The target is a gene transfer agent family protein.

Target sequence: MDFDDQLRRYFATDDLMSVTPDVLASGIEHMRVDFGLAQDGERRFALWAMLHMFGAAPDLDVAFDNEEDRNSARNLMELLERAAPE

Starting antibody Fv, numbered sequentially along each chain: VH: EVQLQQSGPELVKPGASVKVSCKASGYTFTSYGMYWVKQNHGESLEWIAYIYDGGGSSFYNQKFQGKATVTLDKSSSTAFMHLNSLTSEDSAVYYCARGLASPDFWGQGTLVTVSA VL: QAVVTQESALTTSPGETVTLTCRSSTGAITKWHFANWVQEKPDHLFSGLIGVTSIRFPGVPARFSGSLTGDKAVLTITGAQTEDEAIYFCALRMAPRLVFGGGTKLTVL

Predicted complex (target, then binder):
């Protein structure tokens, strides 16, 4: 999972600390829209993980329709809680 | 202008419950989550819970699991925190604060006093 | 359990630059901790200053800046003013948790 790649896609920079509050809010909203539209499982999971870091992820039962994906997301949540990505 | 208006102070007996409200205005309520924070007599802050409307997610500090329940009412743009089975340890000022990655606007606080 | 540590007290003078620090027991603070700074003035008046390490919230004076330095999150007040006398809390997001430091009492004399 490459959170820096997602930053470049949604914020036009990998330096989150250089964005304005308006750019941050817009980027998060863009990610939410793309998550709702995405059908590729890997892309959906990557978007969900980033939204989770921002506190804007949908509930697991809404986000994923199978238990395997929900369990993978729960495992990721535990990892991120202990060690933020680089 | 973002505003978070919390309900007034509560004086309750041990074993009672209280429901603190936090009415939001000046922004799109469903675009942000709500943090709940406890301040013990002007000192330390403790995170209680976070709730985000855009999918129904809520998360709790394990210390407050079973003690606190947080909810949102979209129609009134109001967040609620219910505290049950109160003891003197629960006497504190409680805050709501909106945010996503981190809180940005804070409510004025609600004093809860649990007294026999 | 993560512990977030701040200086308990600092003293500065009007016009001086003062630096408040925030450390995590779990290791280096990164941009993914979304370091947050909040100011508490008398009578429990909380005002958000900075989020996501360095983003000033609307209405926050430009003298407040946030950054990461080494393993720490830092709040810098460039040209402190007497009205900046307050308690400053840092908070780190360890998603979905929010962990507060103990707060730094800043005195401006």
């Amino acid at each position: 999972m490459d959170f820096d790649d997602q930053l470049r896609r949604y914020f036009a920079t990998d330096d989150l600390m250089s964005v304005t509050p308006d750019v941050l809010a817009s980027g998060i909203e863009h990610m939410r829209v793309d998550f709702g539209l995405a059908q590729d499982g890997e892309r959906r999971f990557a978007l969900w993980a980033m939204l989770h870091m921002f506190g804007a992820a949908p509930d697991l039962d809404v986000a994923f329709d199978n238990e395997e994906d929900r369990n993978s997301a729960r495992n990721l949540m535990e990892l991120l809680e202990r060690a933020a990505p680089e | 202008e973002v505003q978070l208006q919390q309900s007034g102070p509560e004086l309750v007996k041990p074993g009672a419950s209280v429901k603190v409200s936090c009415k939001a205005s000046g922004y799109t309520f469903t675009s942000y989550g709500m943090y709940w924070v406890k301040q013990n007599h002007g000192e330390s802050l403790e995170w209680i819970a976070y709730i985000y409307d855009g999918g129904g997610s809520s998360f709790y500090n394990q210390k407050f699991q079973g003690k606190a329940t947080v909810t949102l009412d979209k129609s009134s743009s109001t967040a609620f925190m219910h505290l049950n089975s109160l003891t003197s340890e629960d006497s504190a000022v409680y805050y709501c604060a909106r945010g996503l990655a981190s809180p940005d606007f804070w409510g004025q606080g609600t004093l809860v006093t649990v007294s026999a | 359990q993560a512990v977030v540590t701040q200086e308990s007290a600092l003293t500065t003078s009007p016009g001086e630059t003062v630096t408040l620090t925030c450390r995590s027991s779990t290791g280096a603070i990164t941009k993914w901790h979304f370091a947050n700074w909040v100011q508490e003035k008398p009578d429990h008046l909380f005002s958000g200053l900075i989020g996501v390490t360095s983003i000033r919230f609307p209405g926050v004076p430009a003298r407040f800046s946030g950054s990461l330095t080494g393993d720490k999150a830092v709040l810098t007040i460039t040209g402190a003013q007497t009205e900046d006398e307050a308690i400053y809390f840092c908070a780190l997001r360890m998603a979905p948790r929010l962990v507060f430091g103990g707060g730094t009492k800043l005195t401006v004399l």

Every structure and binding effect described here is a computed prediction, and nothing has been measured.

We begin with light-chain Pro96 to Lys, and the modelled interaction gets much weaker. This CDR-L3 proline rests against the target's His52, whereas the mutant cannot be placed on the target with any confidence. Proline's ring may both fit that surface and hold the loop in shape. The starting design remains the running best.

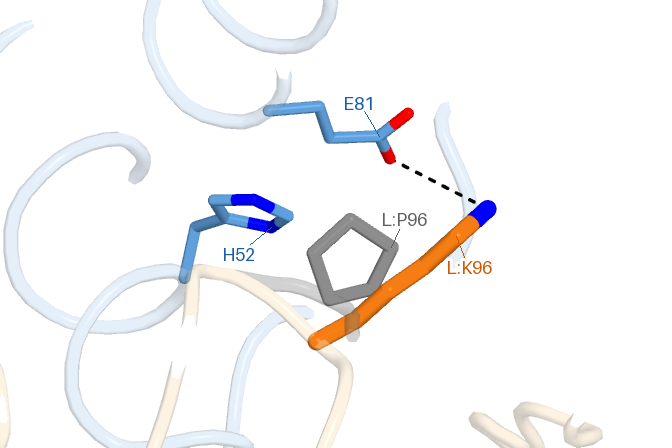
Light-chain Pro96 to Lys near target His52 and Glu81, with the old side chain gray, the new one orange and target residues blue. Throughout, dashed lines are the polar contacts of just the one model drawn; the discussion ignores those that don't recur across predictions.

Next, heavy-chain Phe59 to Asn and light-chain Arg93 to Trp are together expected to hurt badly. Phe59 lies against target Met77, and Arg93 donates a hydrogen bond to the backbone of target His52. The mutant has no reliable binding position, and we cannot say whether lost hydrophobic contact or added bulk matters more.

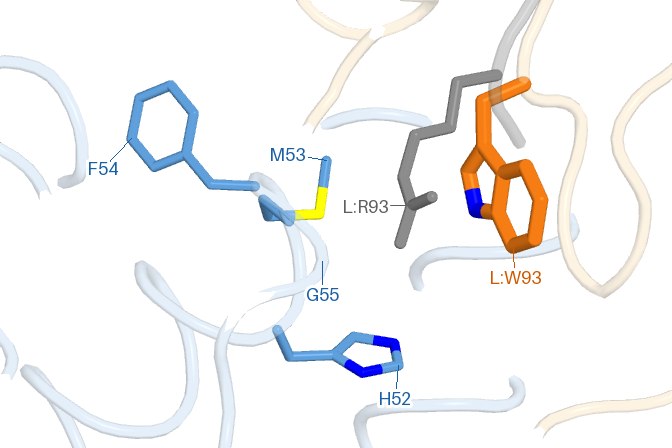
Light-chain Arg93 to Trp, overlaid on the earlier pose, near target His52, Met53, Phe54 and Gly55.

With heavy-chain Tyr52 to Arg and Leu100 to Tyr, the modelled interaction gets weaker. Tyr52 hydrogen-bonds to target Arg32, so its replacement puts two positive charges close together, a plausible cost. Tyr100 keeps leucine's contact with target Ile28 and adds Ala56, but a backbone hydrogen bond between heavy-chain Gly55 and target Asp59 disappears. We keep neither mutation.

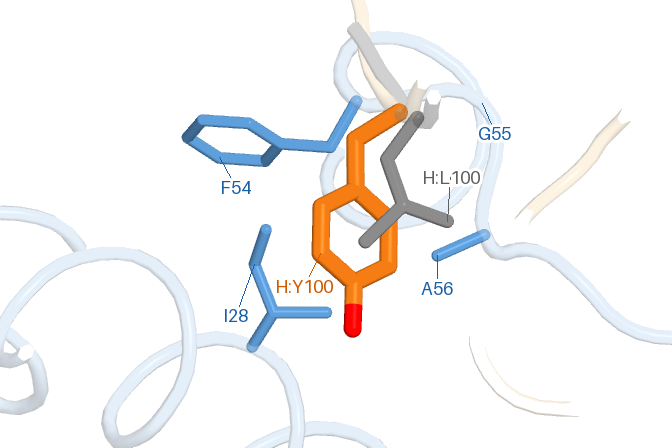
Heavy-chain Leu100 to Tyr beside target Ile28, Phe54, Gly55 and Ala56.

Light-chain Trp32 to His, paired with Met94 to Asn, makes the modelled interaction far weaker. Trp32 spreads across a hydrophobic patch formed by the target's Phe3, Leu7, Met50, Phe54 and Pro85, while Met94 only grazes target Glu81. The mutant yields no trustworthy complex. Shrinking the tryptophan to a more polar ring is the likelier cause, though the pair does not prove it.

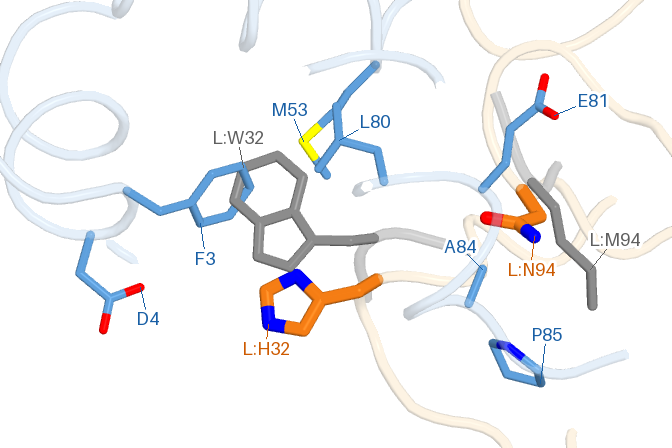
Light-chain Trp32 to His and Met94 to Asn, with target Phe3, Met53, Glu81 and Pro85 among the neighbors.

Now take heavy-chain Gly55 to Ala with light-chain Phe34 to Asp, which is expected to hurt severely. The glycine bonds to target Asp59, backbone to backbone, and the phenylalanine sits on target Leu16, Met53 and Phe54. No dependable pose remains. Burying a charge among those hydrophobic groups should be costly, and the alanine may also strain its loop.

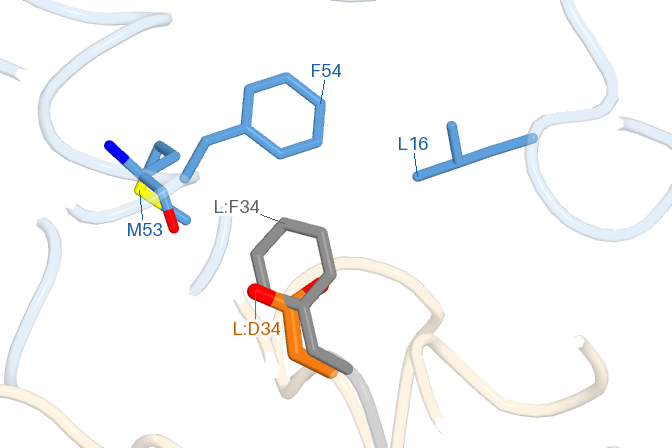
Light-chain Phe34 to Asp, overlaid on the earlier pose, against target Leu16, Met53 and Phe54.

For heavy-chain Ser57 to Leu plus light-chain Pro96 to Arg, the modelled interaction weakens sharply. Leucine cannot reproduce serine's side-chain hydrogen bond to the backbone of target Asp59, and the mutant's placement is uncertain. As with lysine, a long, positive side chain may be a poor substitute for proline beside target His52.

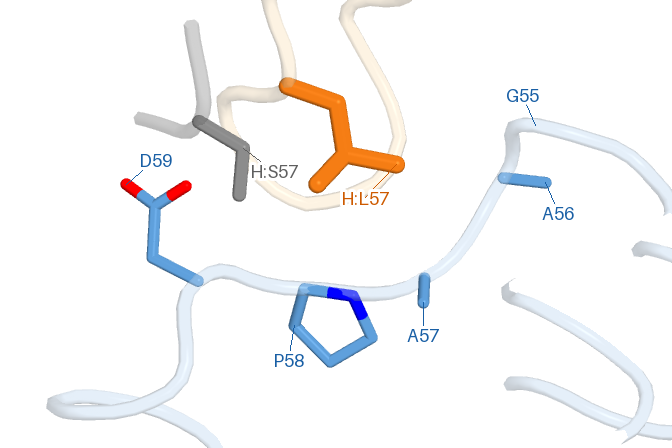
Heavy-chain Ser57 to Leu alongside the target stretch from Gly55 to Asp59.

Heavy-chain Tyr50 to Glu and Gly54 to Thr are expected to hurt a great deal. Tyr50 covers target Gly55 and hydrogen-bonds to its backbone, while Gly54 merely skims target Arg32, Ala57 and Pro58. The mutant finds no convincing pose, perhaps because glutamate offers neither a ring nor a hydrogen-bond donor. The starting design still leads.

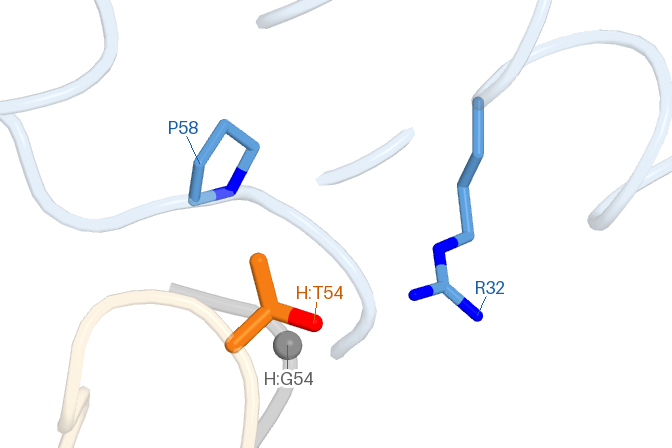
Heavy-chain Gly54 to Thr, overlaid on the earlier pose, near target Arg32 and Pro58.

In CDR-L2 we try light-chain Ser54 to Gly and Ile55 to His, and the modelled interaction gets stronger. Ile55 only brushes target Val19 and Pro21, but histidine settles against Thr20 and Pro21. That closer fit may outweigh three lost hydrogen bonds: Ser54 to the target's Met17 backbone, heavy-chain Tyr52 to target Arg32, and light-chain Arg93 to target His52. The credit belongs to the pair, and this mutant becomes the running best.

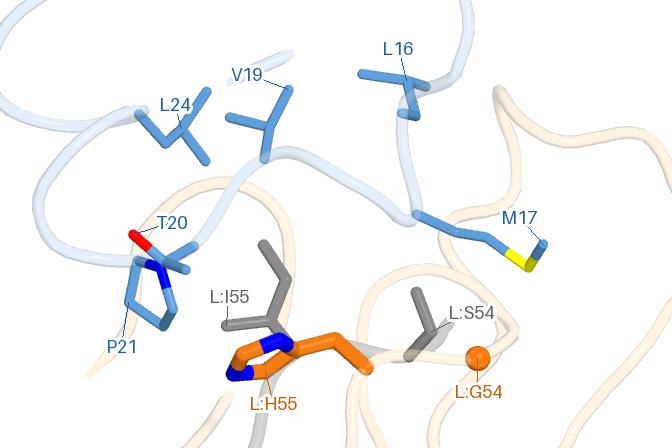
Light-chain Ile55 to His and Ser54 to Gly near target Met17, Val19, Thr20 and Pro21.

On that background, heavy-chain Tyr50 to Phe is expected to hurt. The ring still covers target Gly55, but the hydrogen bond to its backbone is gone, and light-chain Phe34 loses touch with target Met53. Since only a hydroxyl has been removed, that bond probably matters. Tyrosine stays.

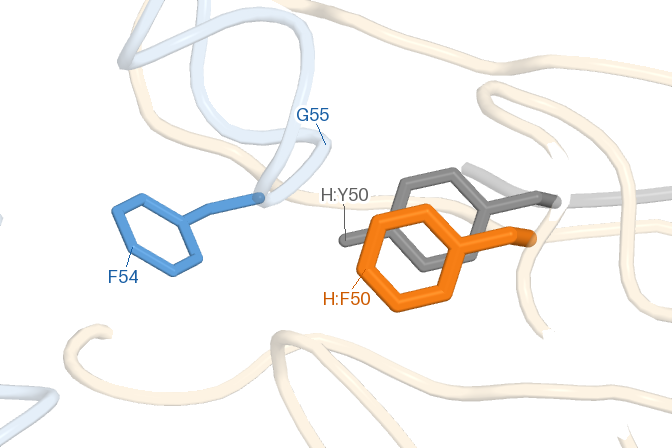
Heavy-chain Tyr50 to Phe beside target Phe54 and Gly55.

Heavy-chain Asp104 to Glu leaves the modelled interaction essentially unchanged. Either acid makes only glancing contact with target Pro21. Light-chain Arg93 regains its bond to the target's His52 backbone without evident benefit, and we keep aspartate.

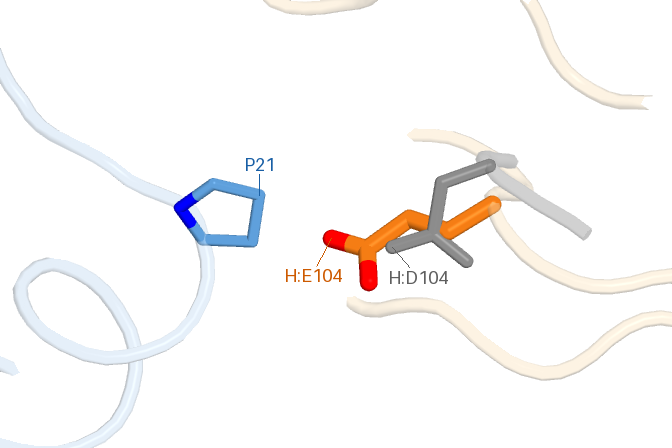
Heavy-chain Asp104 to Glu near target Pro21.

Then comes light-chain Thr53 to Phe, which is expected to help. Threonine touches target Met17, whereas the larger ring reaches Leu7, Leu16 and Val19, a hydrophobic cluster that seems to suit it. Across the interface, heavy-chain Tyr32 and Asp104 now press on target Pro21, although heavy-chain Ser57 gives up its hydrogen bonds to the target backbone. This is our new running best.

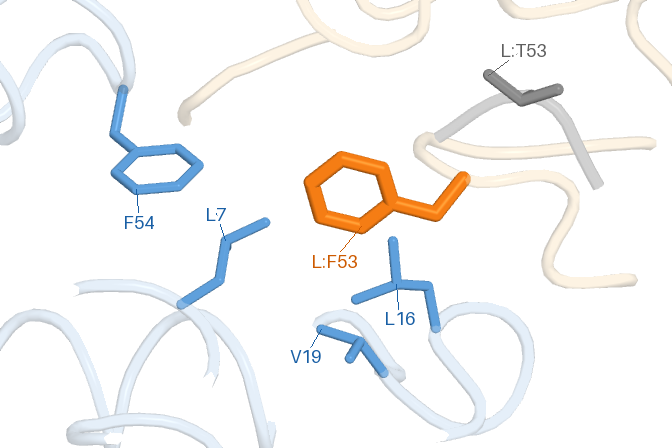
Light-chain Thr53 to Phe among target Leu7, Leu16, Val19 and Phe54, with the old binder overlaid on the new pose.

With light-chain Gly54 to Met, the modelled interaction holds about steady. Methionine, like glycine, scarcely reaches target Met17, so the extra side chain apparently has little to do. Glycine stays.

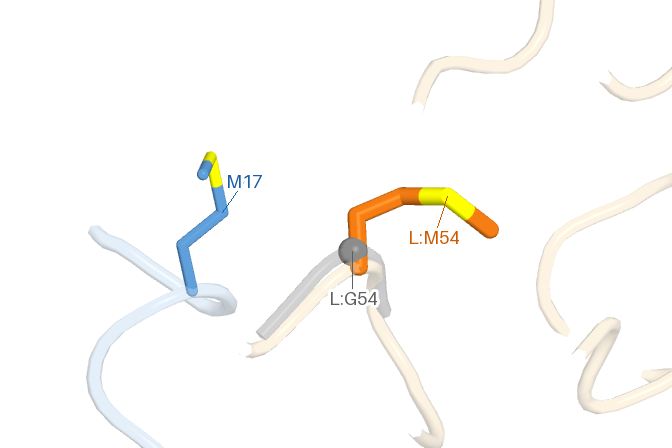
Light-chain Gly54 to Met near target Met17.

Combining heavy-chain Tyr50 to Thr with Asp104 to Glu makes the modelled interaction much weaker. Neither new residue keeps a stable contact, giving up target Gly55 and Pro21 respectively, and heavy-chain Tyr32 lets go of target Pro21 and Asp22. The earlier single mutants point toward the loss of Tyr50, but Asp104 has since gained a contact, so it may contribute too. Both mutations are dropped.

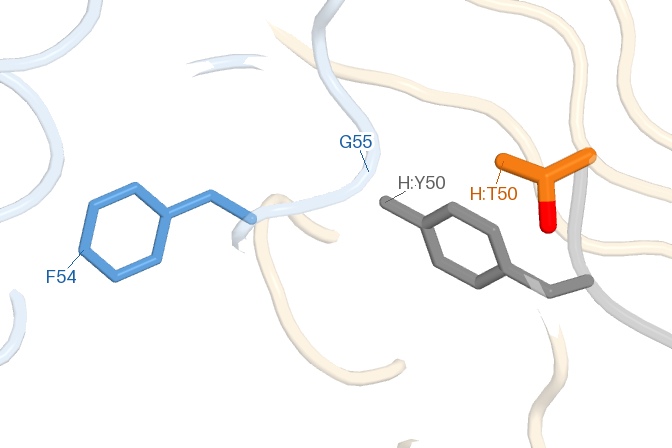
Heavy-chain Tyr50 to Thr beside target Phe54 and Gly55.

Heavy-chain Gly54 to Ile, together with light-chain Met94 to Tyr, is expected to help. Isoleucine makes no lasting contact and forfeits the backbone hydrogen bond that glycine has by now formed with target Arg32. Tyrosine, however, lies along target Glu81, Arg82 and Ala83, where methionine hardly reached Glu81, and light-chain Thr30 gains a hydrogen bond to the target's Pro85 backbone. The broad ring is the likelier contributor, though it is not tested alone. Both mutations enter the running best.

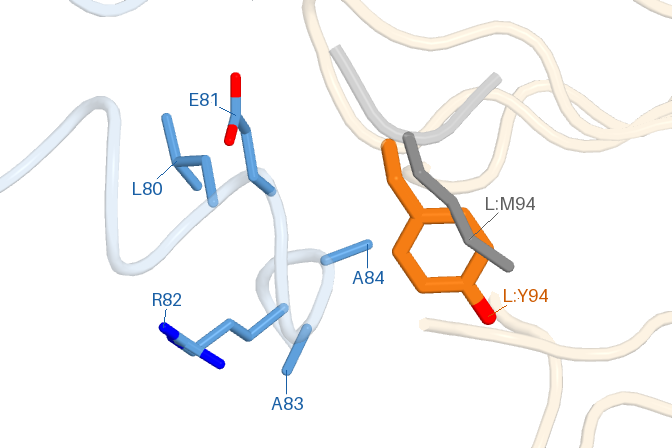
Light-chain Met94 to Tyr along target Leu80 to Ala84.

Changing light-chain Phe53 to Thr weakens the modelled interaction. The side chain leaves target Leu7, Leu16 and Val19 for Met17, and heavy-chain Tyr32 loses its hold on target Pro21. A few contacts return elsewhere, apparently too little to compensate. This reversal supports the ring's value on a second background, so phenylalanine stays.

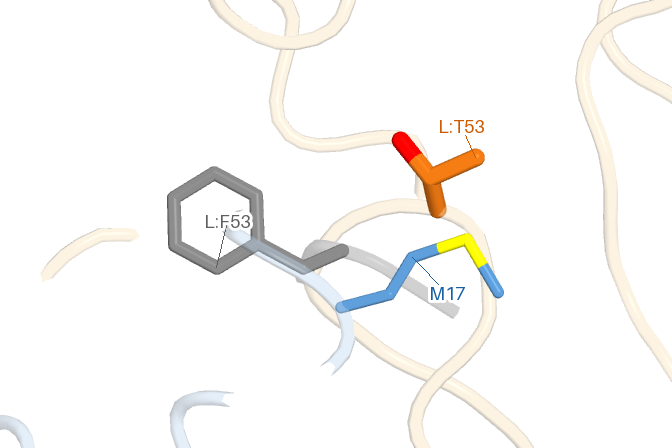
Light-chain Phe53 to Thr near target Met17, with the old binder overlaid on the new pose.

Next, heavy-chain Leu100 to Pro and light-chain Trp32 to Leu are expected to hurt greatly. Proline retains leucine's contacts with target Leu24, Ala25 and Ile28, but Leu32 keeps only target Phe3 from tryptophan's wide footprint. Heavy-chain Tyr50 and Ala101 also lose their hydrogen bonds to the target backbone. Hydrophobicity without size seems insufficient at light-chain position 32, though proline may also distort CDR-H3. We keep neither.

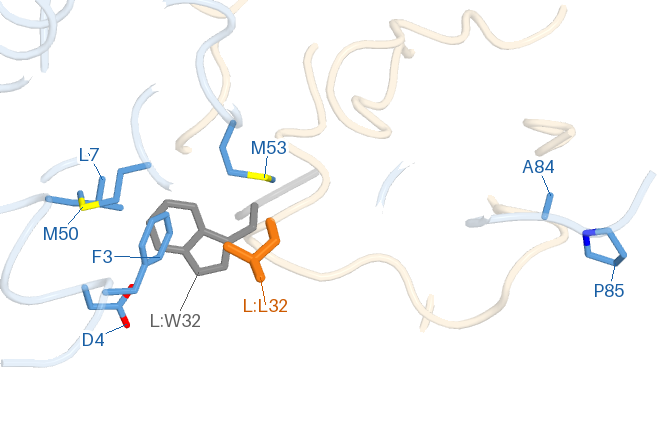
Light-chain Trp32 to Leu among target residues including Phe3, Leu7, Met50, Met53 and Pro85.

Light-chain Gly54 to Asp is expected to make little difference. It remains at the fringe of target Met17, and no other contacts shift. Glycine, methionine and aspartate fare alike, suggesting an exposed, tolerant position. The running best stands.

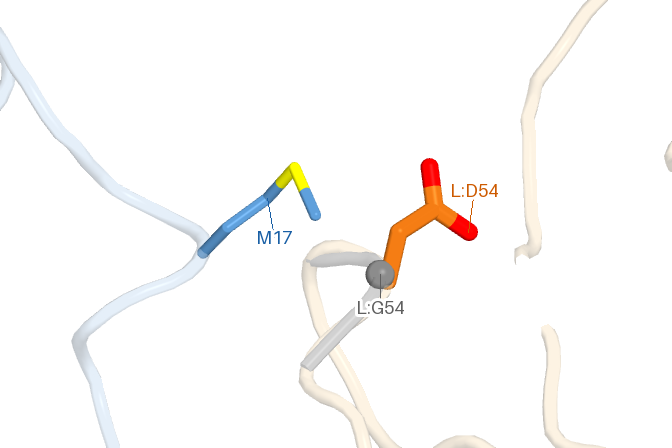
Light-chain Gly54 to Asp near target Met17.

With heavy-chain Tyr32 to Val and light-chain Arg97 to Glu, the modelled interaction gets far weaker. Tyr32 lies on target Pro21 and Ala25 and hydrogen-bonds to Asp22 and the Pro21 backbone, while Arg97 rests against target Glu81. The mutant has no credible pose. Valine lacks the tyrosine's reach and hydroxyl, and glutamate would face a like charge, so either could be responsible.

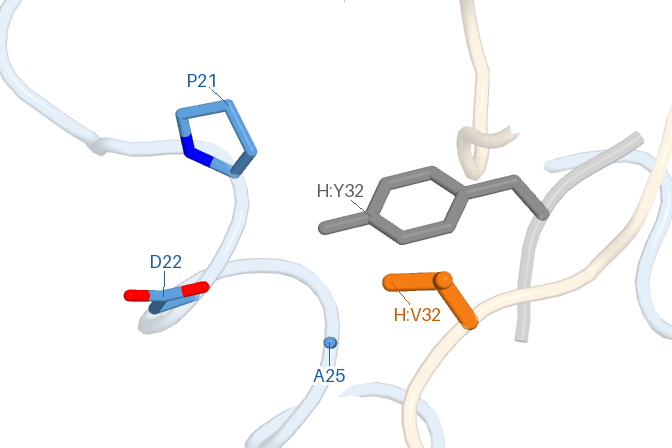
Heavy-chain Tyr32 to Val beside target Pro21, Asp22 and Ala25.

The best design overall therefore carries heavy-chain Gly54 to Ile and light-chain Thr53 to Phe, Ser54 to Gly, Ile55 to His and Met94 to Tyr. Its complex is confidently predicted, and its modelled interaction is much stronger than the starting design's.

Final sequence: VH: EVQLQQSGPELVKPGASVKVSCKASGYTFTSYGMYWVKQNHGESLEWIAYIYDIGGSSFYNQKFQGKATVTLDKSSSTAFMHLNSLTSEDSAVYYCARGLASPDFWGQGTLVTVSA VL: QAVVTQESALTTSPGETVTLTCRSSTGAITKWHFANWVQEKPDHLFSGLIGVFGHRFPGVPARFSGSLTGDKAVLTITGAQTEDEAIYFCALRYAPRLVFGGGTKLTVL

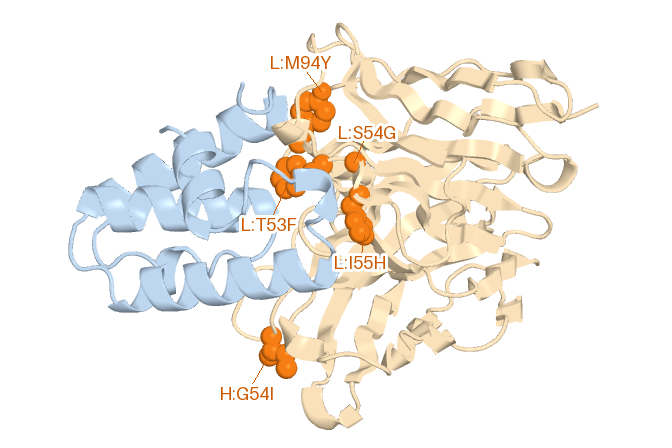
The whole final complex, with the target pale blue, the binder pale orange and side chains that differ from the start as orange spheres.

So what does this target want? The predictions favor large aromatic side chains over its hydrophobic surface: light-chain Trp32 on target Phe3, Leu7, Met50 and Met53, light-chain Phe34 on target Met53 and Phe54, and light-chain Phe53 on target Leu7, Leu16 and Val19. They favor heavy-chain Tyr50 with its hydroxyl on the target's Gly55 backbone, and light-chain Pro96 against target His52. The evidence is most direct for light-chain Phe53 and Pro96 and heavy-chain Tyr50, each changed alone.

Paired mutations suggest keeping rings at light-chain 55 by target Thr20, light-chain 94 along target Glu81 to Ala83, and heavy-chain 32 on target Pro21. Light-chain 54 leaves room for choice. The predictions argue against shrinking the aromatic anchors, putting charge on the hydrophobic patch or in place of light-chain Pro96, and setting like charges opposite target Arg32 or Glu81.